Target, a bacterial methylmalonyl-CoA epimerase: MKILGIEHIGIAVEDTENRSPFWEHVLGINRTTTEIVEHEGVKTDIYNTGKGKVELLKSISDDSTIEKFLNKKGEGIHHVCFEVDNIKQAIIELKEKNISIVSENPSIGAEGYKIVFIHPKSTGGVLVELAEKTT

Starting minibinder, 77 residues: MPKLSIREFVARFRRLFGMPEPLDELEARFRAMVRERAAQGETEEEAYEFFAGEDPEDIDPAWAWVLVRLLRNGARQ

Co-folded model of the target and the binder:
């Protein structure tokens, strides 16, 4: 597989409004999108640098997995997504190297991207996502 | 520690993360995921442990985010 770059970094935050001044005014990165995923209990603010995205993840539900992350680990990087050239080839190479993945078949993610997740136990504690953009 | 049955794990996981889907539906999805992974060269026990670990309350919270999405059949599809 060839890594093409970081597609996005997901960061768990206690409050997006308290954190947004750093990204918008200190770093000067414009917020391009705000999404609310009600069934996951998450509000996501997306900052696109032109060479990768930062996604601030706020819990809006006591039951959300982001709330559990904040309670157990505090604010911080939740996951990293890398863009790959070929997700099927990446899956083959991960298996050859004995890296446990969910399935030989990639899932379909946002914008129709093909995705796979690597368990944090394989990475030293980081949830890693690989994504192939649709052509 | 004693391993939970698939149904017991899914029931506890569903409650812990406030999942509104029916238990029977989530259990069927989890069993399908275990069988699919086991068909790729693991035992069913190994496949179960990959997803569930030992205890729903001790699951890695970033991994729990993935598992919720998988049980909902890809929230981004």
């Amino acid at each position: 597989m060839k890594i093409l770059g970081i597609e996005h970094i997901g960061i768990a935050v206690e409050d997006t409004e308290n954190r947004s001044p750093f990204w918008e005014h200190v770093l000067g990165i414009n917020r391009t999108t705000t999404e609310i995923v009600e069934h996951e209990g998450v509000k996501t603010d997306i900052y696109n640098t032109g060479k990768g995205k930062v996604e601030l993840l706020k819990s809006i539900s006591d039951d959300s997995t982001i709330e559990k992350f904040l309670n157990k680990k505090g604010e911080g990087i939740h996951h990293v997504c890398f863009e790959v050239d070929n997700i099927k080839q990446a899956i083959i190479e991960l298996k050859e190297k004995n890296i446990s993945i969910v399935s030989e078949n990639p899932s379909i993610g946002a914008e129709g991207y093909k995705i796979v997740f690597i368990h944090p136990k394989s990475t030293g504690g980081v949830l890693v996502e690989l994504a192939e953009k649709t052509t | 520690m004693p391993k939970l049955s698939i149904r017991e794990f899914v029931a506890r996981f569903r409650r812990l993360f406030g999942m509104p889907e029916p238990l029977d539906e989530l259990e069927a999805r989890f069993r399908a995921m275990v069988r699919e992974r086991a068909a790729q060269g693991e035992t069913e026990e190994e496949a179960y442990e990959f997803f569930a670990g030992e205890d729903p309350e001790d699951i890695d919270p970033a991994w729990a985010w993935v598992l919720v999405r998988l049980l909902r059949n890809g929230a981004r599809q």

The site combined a hydrophobic surface (target F69, V102, F117 and L127) with a lysine-rich edge (target K68, K72 and K73). The binder's fourth helix lay across it, reaching target H39 and E40. Its second and third helices met the target loop from S100 to E104, and its first touched target T65 and K68.

All structures and outcomes here were predicted computationally, without experimental confirmation. Each mutant was made from, and compared with, the best design so far, called the reference. Residues belong to the binder unless marked as the target's.

## Mutant 1: positions 60 and 76

Replacing D with A at position 60 and R with Q at position 76 gave a mutant that ranked worse. Loop residue D60 had formed a salt bridge with target K73 and rested against target P120, whereas R76 had no stable partner. Losing the aspartate seemed the likelier cause, but the mutant could not be placed reliably on the target.

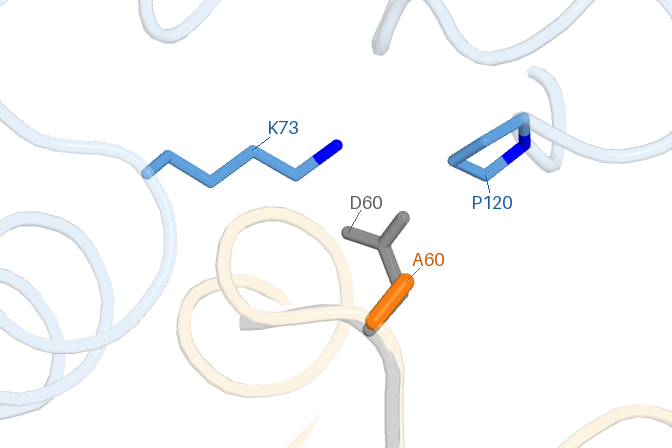
D to A at position 60 beside target K73 and P120, with the old side chain gray, the new one orange and target residues blue. The close-ups each come from a single predicted structure, whose polar contacts are dashed; the text counts only contacts that most of the models share.

## Mutant 2: positions 50 and 70

F to E at position 50 and L to A at position 70 left predicted affinity about unchanged. F50 had covered target S100, I101, V102 and H119; the glutamate instead made a salt bridge and a backbone hydrogen bond with target K121. A70 only grazed target V102, which V66 now contacted. The new interactions may have offset the lost packing.

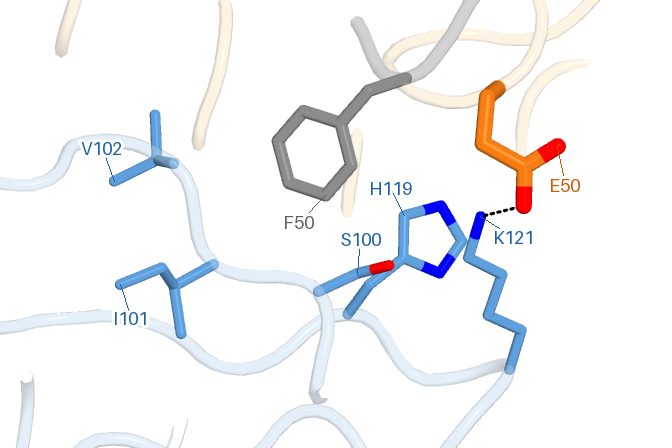
F to E at position 50, with target S100, I101, V102, H119 and K121.

## Mutant 3: positions 58 and 60

D to E at position 58 and D to F at position 60 were predicted to destabilize the complex. Either acid at 58 merely brushed target K72. F60 lay against target H119, P120 and K121 but gave up the salt bridge to target K73, while E36, F51 and W65 also lost contacts. The added ring apparently did not repay these losses.

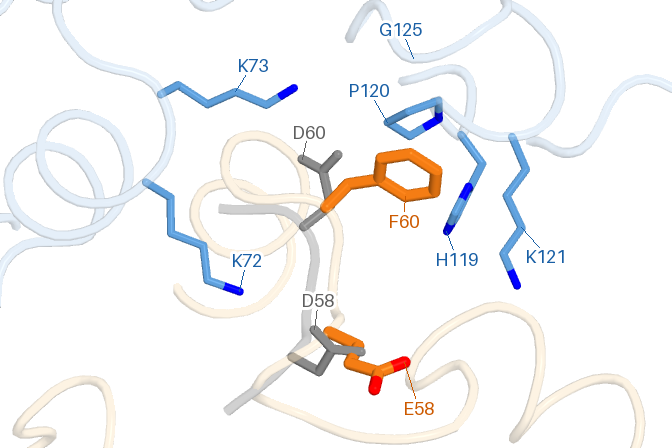
D to F at position 60 and D to E at position 58, near target K72, K73 and H119 to K121.

## Mutant 4: positions 36 and 75

With E to D at position 36 and A to V at position 75, the ranking hardly moved. The shorter acid lost the hydrogen bond to target S103, suggesting that this bond contributed little. Neither residue at 75 engaged the target consistently.

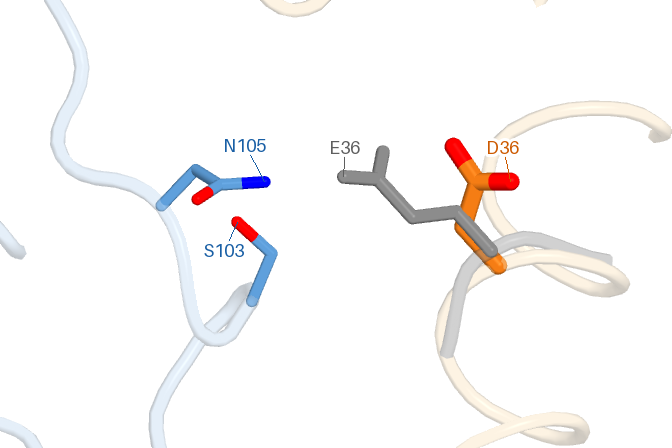
E to D at position 36, with target S103 and N105.

## Mutant 5: positions 16, 62 and 72

L to W at position 16, A to G at position 62 and R to E at position 72 decreased predicted affinity. L16 had touched target K68, A62 had nestled against target F69, H78 and L127, and R72 had hydrogen-bonded to the backbone of target H39. Glycine tends to loosen helices, and glutamate cannot replace arginine as a donor, but the mutant's uncertain placement left the cause open.

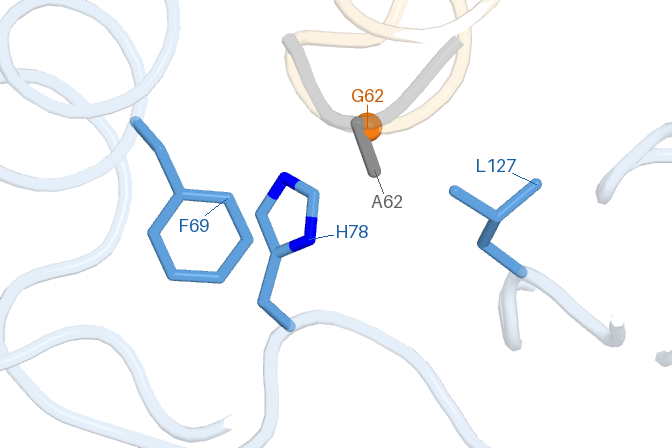
A to G at position 62, with target F69, H78 and L127.

## Mutant 6: positions 37, 61 and 62

R to H at position 37, P to E at position 61 and A to Q at position 62 together ranked better, and this mutant became the reference. E61 kept much of proline's packing and added a salt bridge to target K72. Q62 stayed against target F69 and L127 while hydrogen-bonding to target K73 and the backbone of target H78. These gains at the start of helix 4 plausibly outweighed losing R37's bonds to the backbone of target I101 and V102.

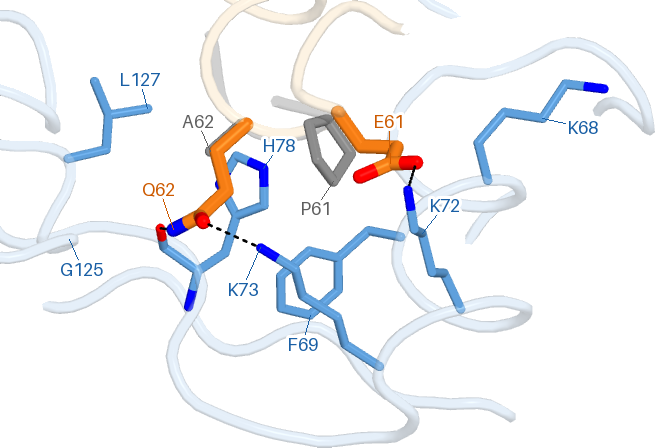
P to E at position 61 and A to Q at position 62, with target F69, K72, K73, H78 and L127.

## Mutant 7: positions 49 and 68

E to V at position 49 and V to Y at position 68 were predicted to stabilize the complex, and both were carried forward. V68 had scarcely reached target T65; the longer tyrosine lay against target E40 and T65 and hydrogen-bonded to the backbone of target H39. F17 gained contact with target S64, although D60 and Q62 lost their bonds to target K73. Position 49 had no lasting partner, making tyrosine the likelier contributor.

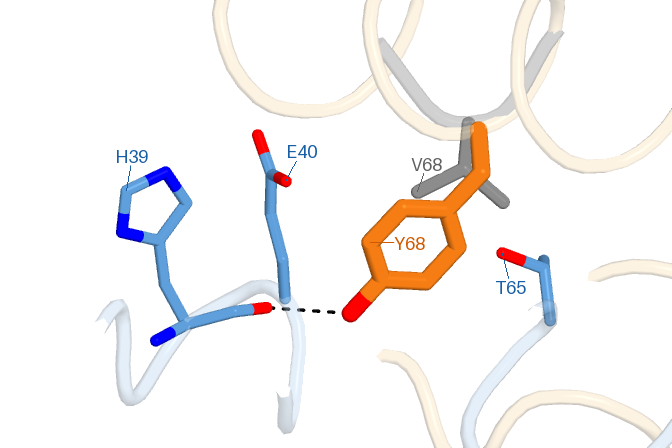
V to Y at position 68, with target H39, E40 and T65.

## Mutant 8: positions 17, 40 and 42

After F to L at position 17, Q to E at position 40 and E to Q at position 42, predicted affinity decreased sharply. L17 kept target T65 and K68 but lost target S64, and position 42 lost only a glancing contact. Q40 had hydrogen-bonded to the backbone of target I101 and V102, whereas glutamate disengaged, perhaps because it lacks the amide's donor group.

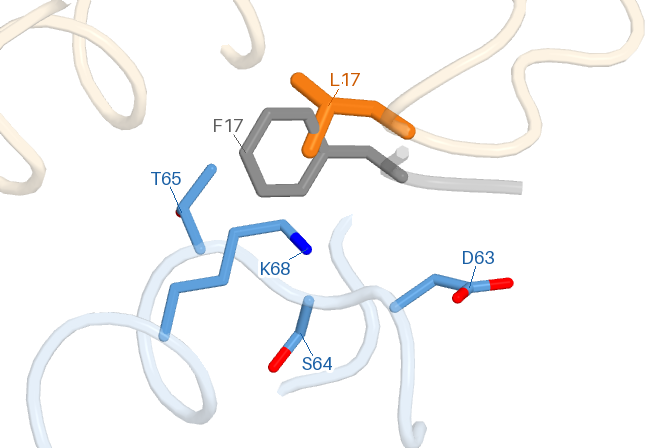
F to L at position 17, with target D63, S64, T65 and K68.

## Mutant 9: positions 40, 66 and 68

Q to H at position 40, V to Y at position 66 and Y to L at position 68 ranked far worse. No dependable binding arrangement emerged. V66 had fitted against target F117 and L127, where tyrosine may have been too bulky, and the other replacements removed side chains that had bonded to the target backbone.

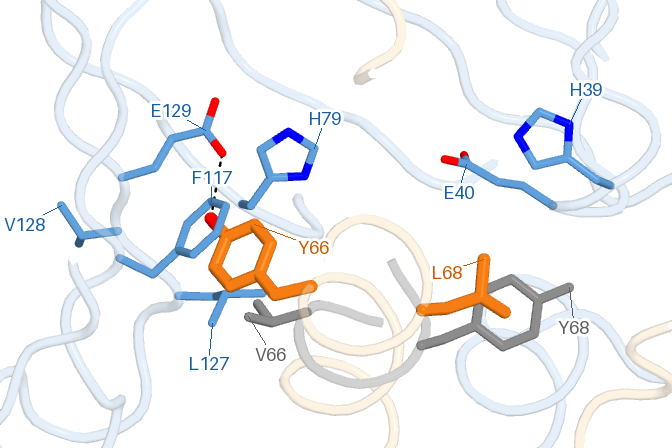
V to Y at position 66 and Y to L at position 68, with target H39, E40, F117 and L127.

## Mutant 10: positions 68 and 73

Y to V at position 68 and N to G at position 73 were predicted to destabilize the complex. Valine surrendered the contacts with target H39 and E40, while G73 only skimmed target N105. D60 and Q62 regained their bonds to target K73, apparently without compensating. This supported a role for Y68, though it did not isolate it.

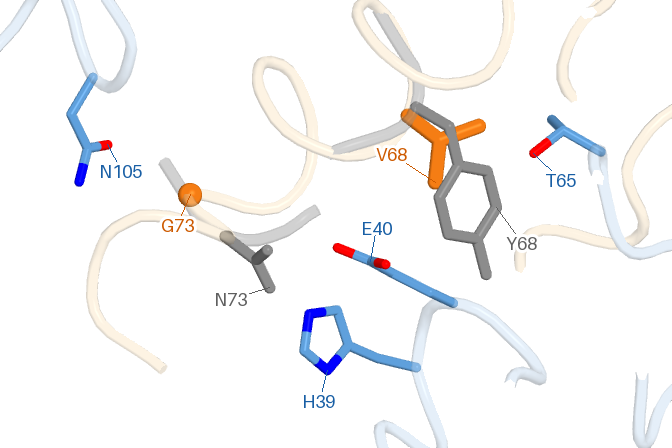
Y to V at position 68 and N to G at position 73, with target H39, E40, T65 and N105.

## Mutant 11: positions 36, 51 and 70

E to Y at position 36, F to Y at position 51 and L to F at position 70 greatly decreased predicted affinity. Y36 lost the hydrogen bonds to target S103 and N105, and Y51 remained on target V102. F70 spread from target V102 onto target S103, E104 and F117. Since mutant 4 had tolerated disengaging position 36, the contacts did not readily explain so large a drop.

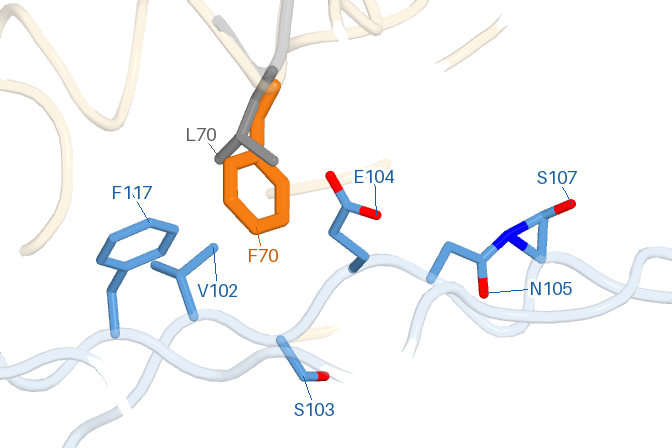
L to F at position 70, with target V102, S103, E104 and F117.

## Mutant 12: positions 63 and 72

W to R at position 63 and R to K at position 72 were predicted to destabilize the complex severely. W63 had covered target V102, F117, H119 and L127, a largely nonpolar patch probably ill suited to arginine's charge. Lysine may also have missed R72's bond to target H39, but the modelled complex was too uncertain to tell.

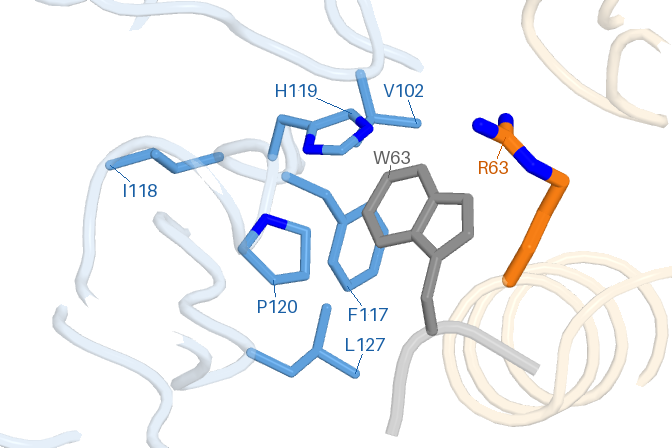
W to R at position 63, with target V102, F117, H119 and L127.

## Mutant 13: positions 17, 68 and 76

F to Y at position 17, Y to L at position 68 and R to Y at position 76 ranked roughly level with the reference, which was retained. Y17 preserved phenylalanine's contacts, and Y76 found no regular partner. L68 lost the bond to target H39 but still touched target E40, while D60 and Q62 again bonded to target K73. Leucine's acceptability here suggested that it did not by itself explain mutant 9.

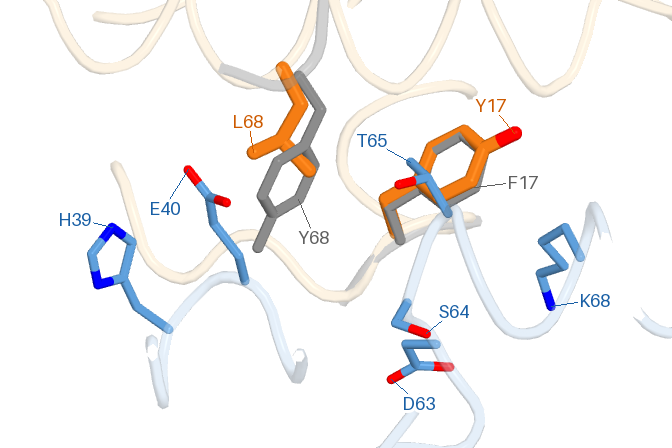
F to Y at position 17 and Y to L at position 68, with target H39, E40, S64, T65 and K68.

## Mutant 14: positions 36 and 61

With E to P at position 36 and E to P at position 61, predicted affinity decreased. P61 touched the same target residues as glutamate but could not form its salt bridges to target K72 and K73. P36 lost its bonds to target S103 and N105 and may have strained helix 2. Either replacement could have been responsible.

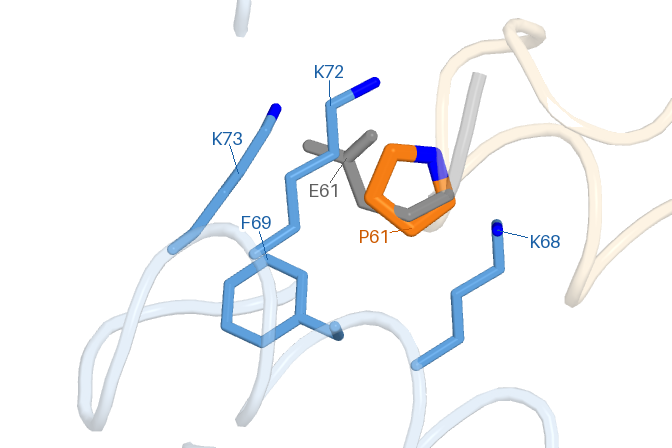
E to P at position 61, with target K68, F69, K72 and K73.

## Mutant 15: positions 61, 64 and 68

E to R at position 61, A to N at position 64 and Y to W at position 68 ranked far worse. The binder's placement was unresolved, but repulsion between R61 and the target lysines was a plausible cause. Larger residues at 64 and 68 might also have crowded target T65.

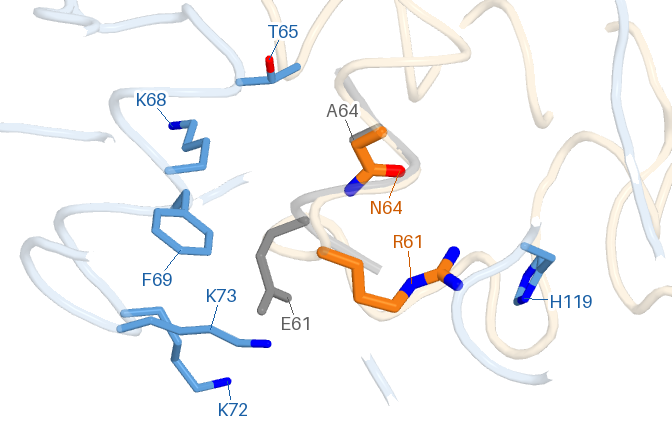
E to R at position 61 and A to N at position 64, with target T65, K68, F69, K72 and K73.

## Mutant 16: positions 6 and 51

I to P at position 6 and F to H at position 51 increased predicted affinity, and both were kept. Position 6 made no persistent target contact, and H51 rested on target V102 as phenylalanine had. Nearby, M33 gained contact with target V102, and H37 hydrogen-bonded to target S100 and met target I101, which F50 released. The benefit may therefore have been indirect, through a resettling of helices 2 and 3.

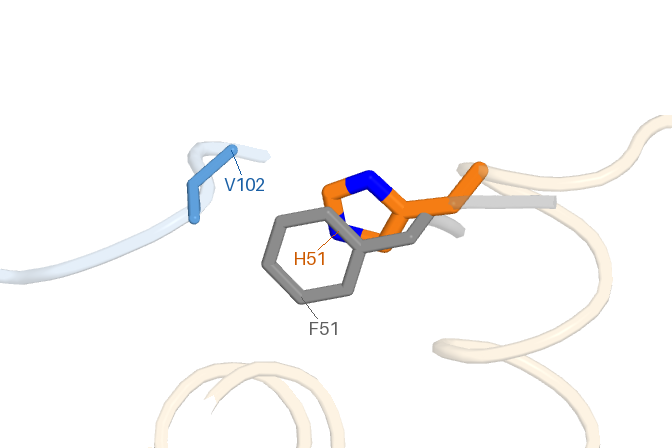
F to H at position 51, with target V102.

## What the predictions favored

Mutant 16 was the best overall and ranked far better than the start. It carried P6, H37, V49, H51, E61, Q62 and Y68.

Final sequence: MPKLSPREFVARFRRLFGMPEPLDELEARFRAMVREHAAQGETEEEAYVFHAGEDPEDIDEQWAWVLYRLLRNGARQ

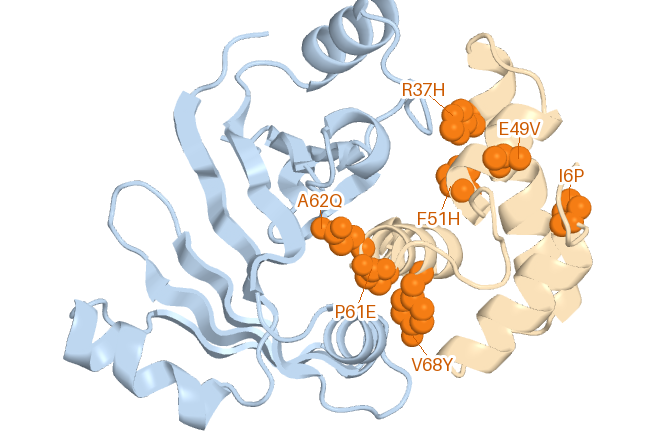
The final complex, with the target pale blue, the binder pale orange and side chains that differ from the start as orange spheres.

Because replacements always came in groups, preferences at single positions remained inferences. The predictions favored a hydrophobic face on helix 4, with W63, W65 and a compact V66 against target F117 and L127. Around it, they favored an acid at 61 facing the target lysines, glutamines at 40 and 62 bonding to the target backbone, and a residue at 68 long enough to reach target E40, such as tyrosine. Histidine suited position 51, and either phenylalanine or tyrosine suited 17. They disfavored combinations that put positive charge at 61 or 63, removed D60 or Q40, or placed aromatic bulk at 66 or 70.